Designing a minibinder for a glutaredoxin domain-containing protein

The target is a glutaredoxin domain-containing protein from Candidatus Moranbacteria.

Target sequence: MNKKMNKYFLTAVFLGFGLILSGCGQPSGDVDKNAKIIFFYGQECPHCKIVEKYIEDNKIAEKVNFAQGEVYHNKTNSALLAEKAGKCGIDTKAIGVPFLWENDKCYVGQEEVIQFFKDKTK

Starting binder: SRRRLRRLLARYYWLQAQRYHAAFAEYLERQPGLSPEEKFERRMAFARLIDREMRRKLEALTA

All structures and binding outcomes here are computed predictions, not laboratory measurements.

1. What does R55L do, where Arg55 in the binder's second helix touches target Pro46 and sits near target Lys49? Predicted binding is stronger, and this design becomes the baseline. Leu55 packs against both residues, probably fitting well while removing the repulsion between two positive charges.

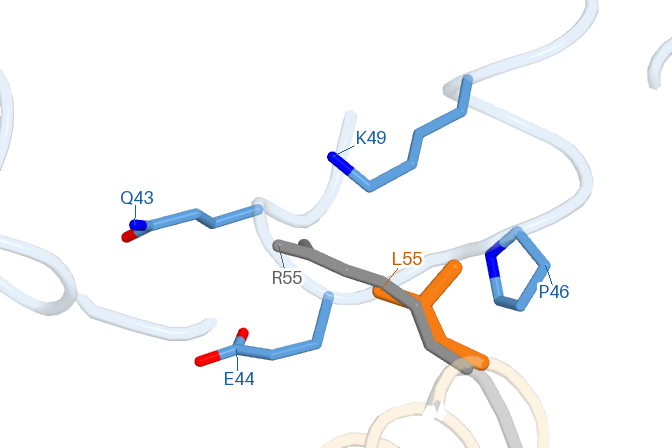
R55L beside target Glu44, Pro46 and Lys49, with the old side chain gray, the new one orange and the target's residues blue. In every panel, a dashed line is a polar contact in that particular model; the text counts only contacts that most of the models share.

2. Does P36E matter, given that second-helix Pro36 has no steady contact with the target? Predicted binding is about the same, so the baseline stays. Glu36 hydrogen-bonds to target Thr92, but an exposed bond may gain little over bonding to water.

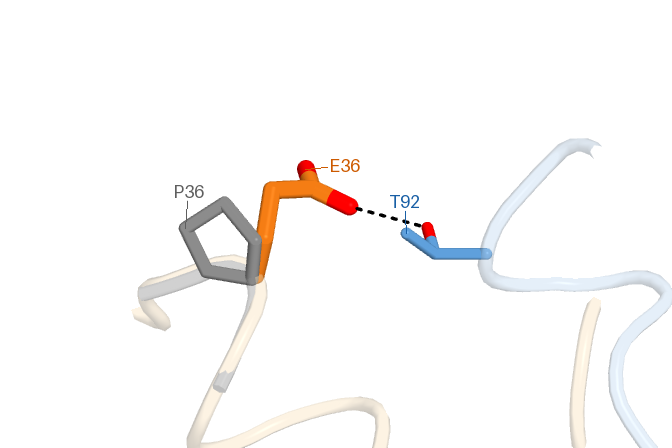
P36E with target Thr92.

3. What follows from M44H, where second-helix Met44 lies against target Val71 and Tyr72? The modelled interaction gets much weaker, and the replacement is dropped. No reliable complex emerges, suggesting that this greasy patch suits flexible methionine better than a polar ring.

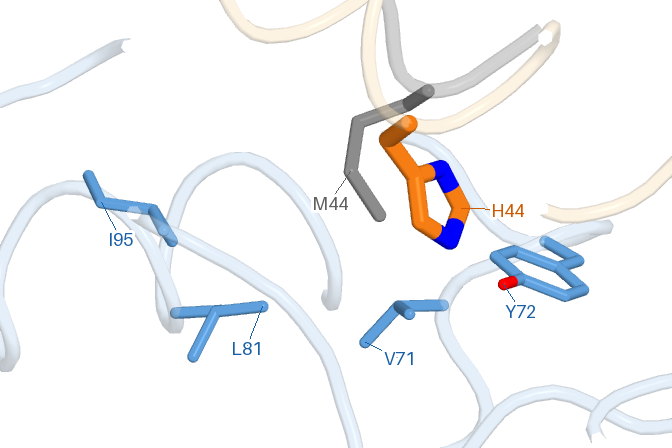
M44H laid onto the earlier pose, near target Val71 and Tyr72.

4. Second-helix Asp51 touches target Glu44, Cys45, Pro46 and Tyr72, and hydrogen-bonds to that tyrosine; how does D51N fare? It is strongly disfavored by the calculation. The binder's placement becomes uncertain. Asparagine is nearly the same size, so aspartate's charge or its paired hydrogen-bond acceptors probably matter.

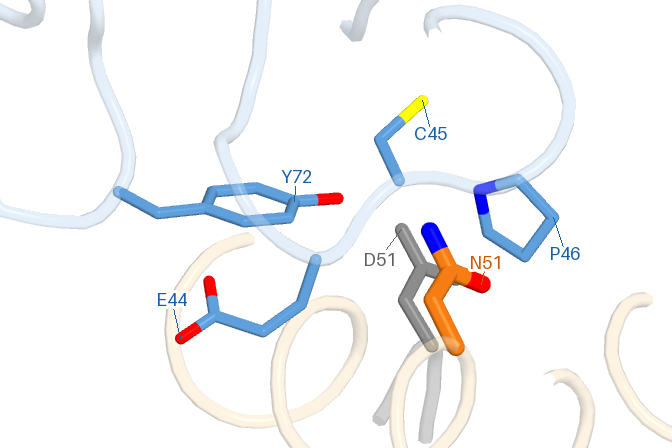
D51N laid onto the earlier pose, near target Glu44, Cys45, Pro46 and Tyr72.

5. And what of D51V, at the same site beside target Pro46 and Tyr72? Predicted binding is far weaker, so Asp51 stays. The binder sits differently, and Val51 has no lasting target contact. Valine cannot hydrogen-bond to the tyrosine, which again points to a need for the carboxylate.

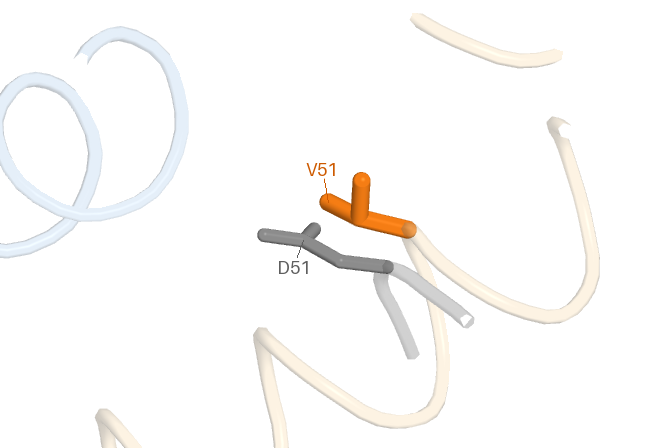
D51V, with the old binder laid onto the new pose and no target residue close enough to draw.

6. How does R48Y compare, when second-helix Arg48 rests on target Glu44, Tyr72 and His73? The predicted effect is neutral, and Arg48 is kept. Tyr48 covers the same residues, though binder Asp51 loses touch with target Glu44. Packing here apparently does not require a positive charge.

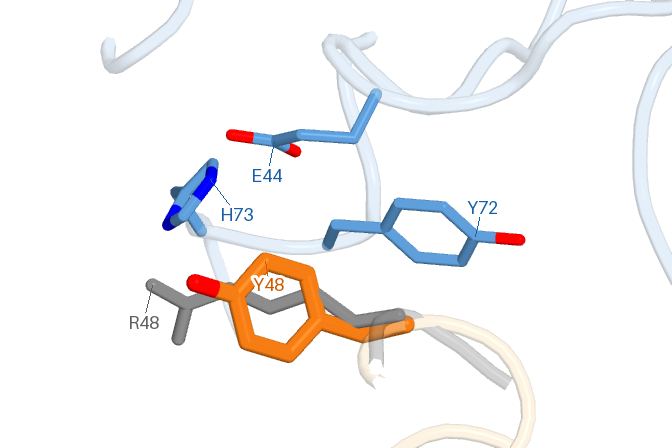
R48Y with target Glu44, Tyr72 and His73.

7. What happens with E29N, where Glu29 in the binder's first helix lies against target Lys93? The predicted effect is strongly negative, and the baseline holds. Asn29 only grazes the lysine. Lost reach and negative charge may contribute, though this one contact hardly explains so large a change.

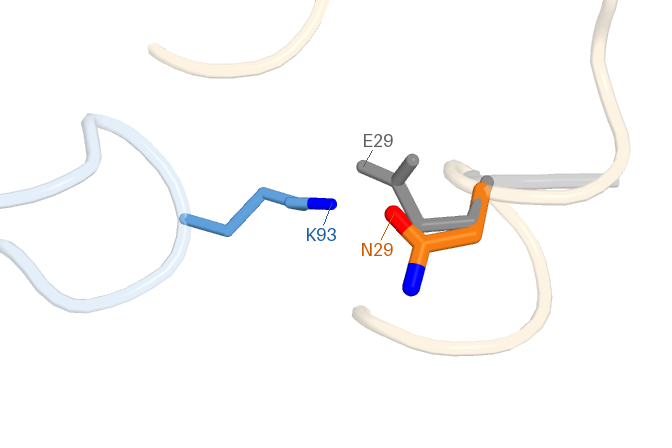
E29N near target Lys93, with the old binder laid onto the new pose.

8. Second-helix Leu58 just brushes target Pro46, so what does L58Y bring? Predicted binding is weaker, and leucine stays. Tyr58 finds no steady partner, and binder Met54 loses target Pro46, although binder Arg43 gains a hydrogen bond to the backbone of target Lys93. The bulky ring may shift how the helix sits.

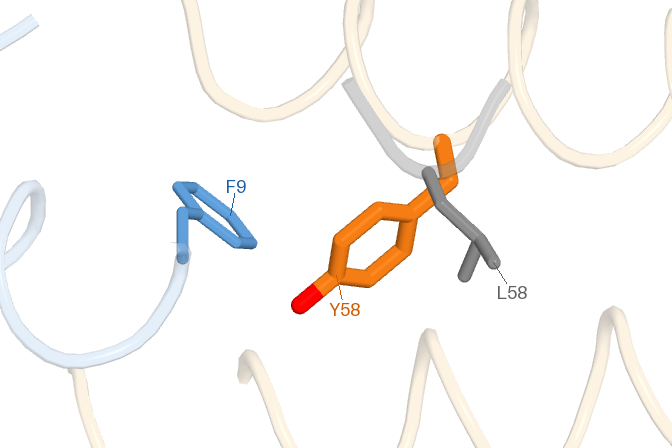
L58Y near target Phe9, with the old binder laid onto the new pose.

9. What comes of F40E, where second-helix Phe40 nestles against target Ser78, Ala82 and Ile95? The calculation strongly disfavors it, leaving the baseline unchanged. No dependable binding arrangement is found, probably because a charge replaces a large ring on a mostly nonpolar surface.

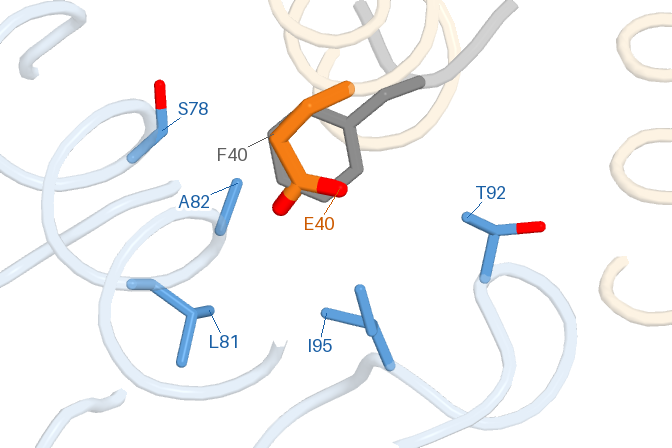
F40E with target Ser78, Leu81, Ala82 and Ile95.

10. Second-helix Ala47 sits against target Tyr72; what is the effect of A47G? The modelled interaction gets much weaker, so alanine is retained. Gly47 scarcely reaches the tyrosine, and binder Met44 loses target Val71, while binder Phe40 picks up target Leu81. Losing the methyl group likely leaves a gap and loosens the helix.

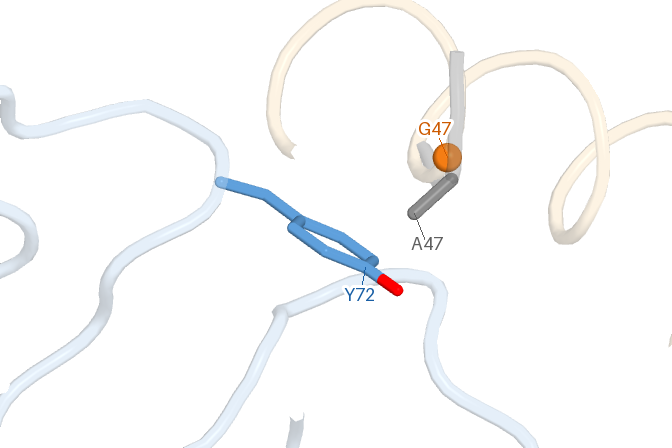
A47G with target Tyr72.

11. How does R43A turn out, when second-helix Arg43 touches target Lys93 and hydrogen-bonds to the backbone of target Thr92 and Ile95? The predicted effect is negative, and the replacement is set aside. Ala43 makes no consistent contact, and binder Met54 comes away from target Pro46. Arginine's backbone bonds probably help hold the helix in place.

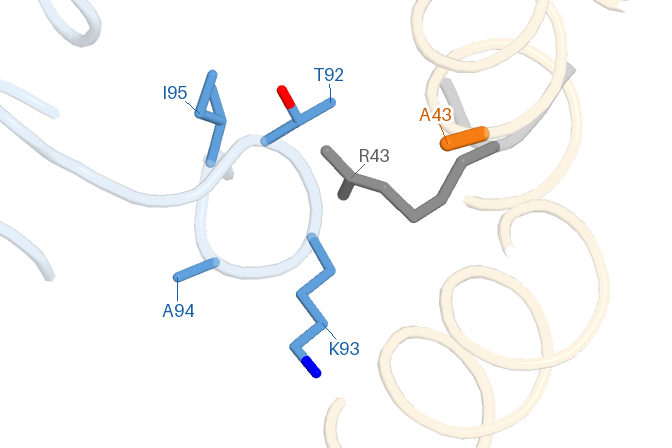
R43A with target Thr92, Lys93, Ala94 and Ile95.

12. What does L55I change, with binder Leu55 packed against target Pro46 and Lys49? Predicted binding is far weaker, so Leu55 remains. The complex can no longer be modelled with confidence. Isoleucine is similarly greasy but branches closer to the backbone, so shape seems to count here.

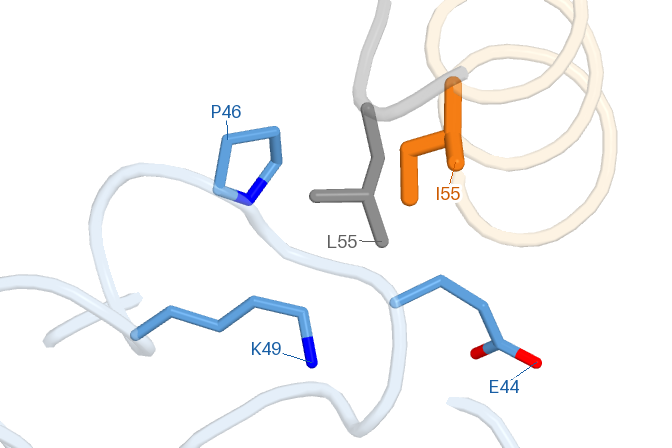
L55I with target Glu44, Pro46 and Lys49.

13. First-helix Glu26 forms a salt bridge with target Lys93; where does E26D lead? The modelled interaction is essentially unchanged, and Glu26 stays. The shorter Asp26 keeps no regular target contact, suggesting that this bridge contributes little.

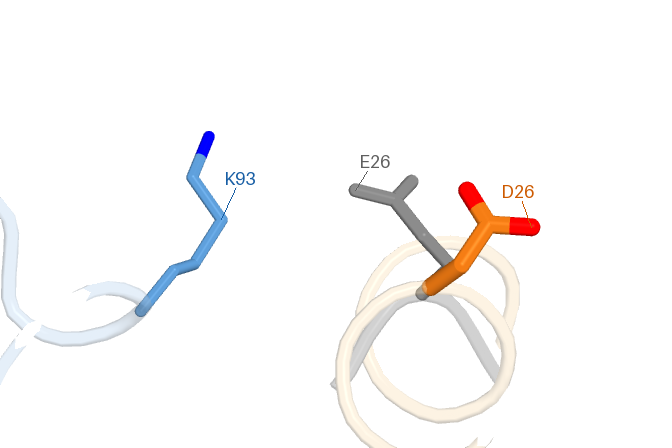
E26D with target Lys93.

14. What about F40L, at the binder site that contacts target Ser78, Ala82 and Ile95? The modelled interaction gets weaker, and Phe40 is kept. Of those three, Leu40 reaches only Ser78. Binder Glu41 now touches target Lys75, binder Arg48 hydrogen-bonds to the backbone of target Tyr72, and binder Arg52 forms a salt bridge with target Glu44. These gains apparently cannot make up for the ring's packing.

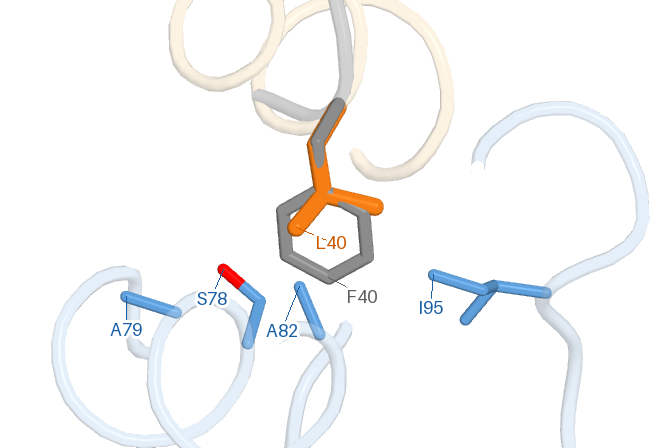
F40L near target Ser78, Ala82 and Ile95, with the old binder laid onto the new pose.

15. What results from R43F, where binder Arg43 meets target Lys93 and bonds to the backbone of Thr92 and Ile95? The predicted effect is strongly negative, so arginine stays. The binder has no well-defined position on the target. Like alanine, phenylalanine lacks side-chain hydrogen-bond donors, and its ring may also crowd the site.

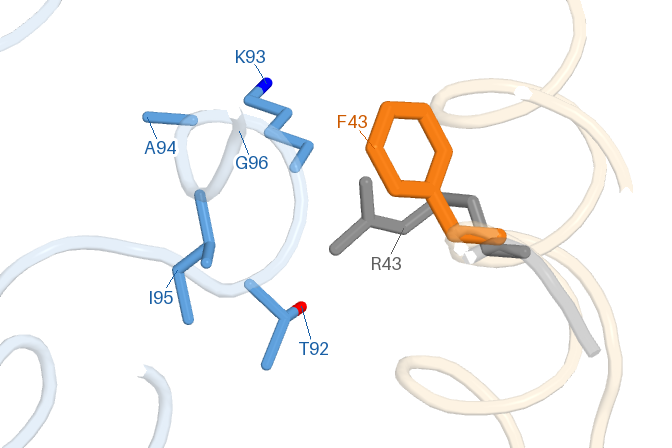
R43F with target Thr92, Lys93, Ala94, Ile95 and Gly96.

16. First-helix Trp14 leans on target Pro46, His47 and Ile50; how does W14H fare? The calculation favors it, and it joins R55L in the baseline. His14 packs against target His47 alone. A smaller, more polar ring may suit that neighbor, though the contacts do not settle the reason.

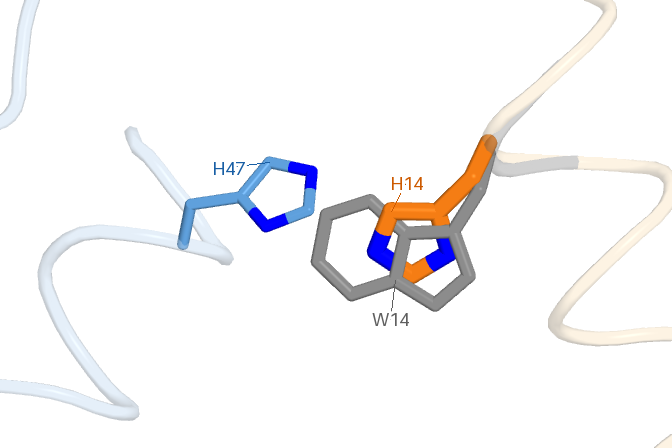
W14H near target His47, with the old binder laid onto the new pose.

17. What does M54S do, where second-helix Met54 presses on target Pro46? The modelled interaction gets stronger, and the replacement is carried forward. Ser54 makes only glancing contact with the proline. No new contact explains the gain, but a small side chain may let its neighbors settle closer.

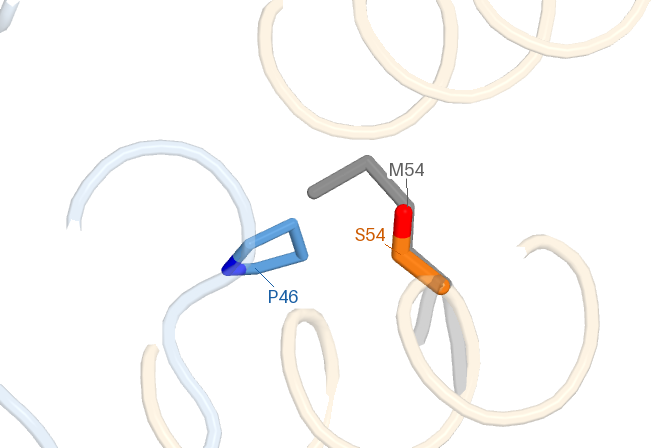
M54S with target Pro46.

The best design overall carries W14H/M54S/R55L. Its predicted binding is far stronger than the starting binder's, and its interface is modelled with confidence. Binder His14 hydrogen-bonds to target His47, binder Leu55 packs against target Glu44, Pro46 and Lys49, and binder Leu58 rests on target Pro46.

Final binder: SRRRLRRLLARYYHLQAQRYHAAFAEYLERQPGLSPEEKFERRMAFARLIDRESLRKLEALTA

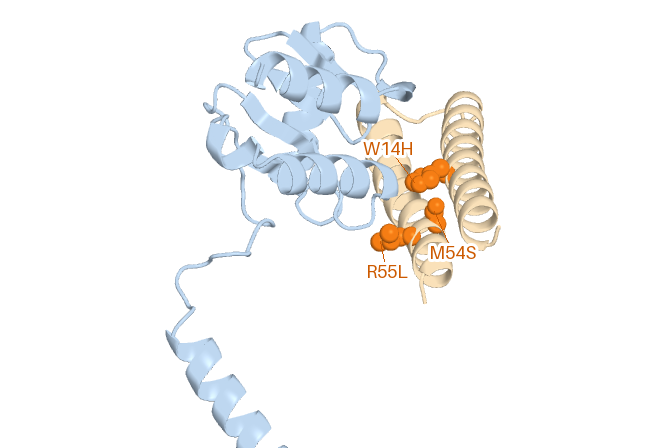
The final complex, with the target pale blue, the binder pale orange and the side chains that differ from the start as orange spheres.

The predictions favor an interface carried mainly by the binder's second helix. It needs the large ring of Phe40 against target Ser78, Ala82 and Ile95, and the hydrogen-bond donors of Arg43 at the backbone of target Thr92 and Ile95. Around target Tyr72, the preferred binder residues are flexible, nonpolar Met44, small Ala47 and the carboxylate of Asp51. Near target Pro46 and His47, they are Leu55 and the less bulky Ser54 and His14. Binder Glu29 is also worth keeping, while positions 26, 36 and 48 tolerate the replacements tried.

On the binder, the calculations argue against a charged or smaller residue at 40, a polar ring at 44, glycine at 47, and loss of the arginine at 43 or the aspartate at 51. They also disfavor arginine or isoleucine at 55 and tyrosine at 58.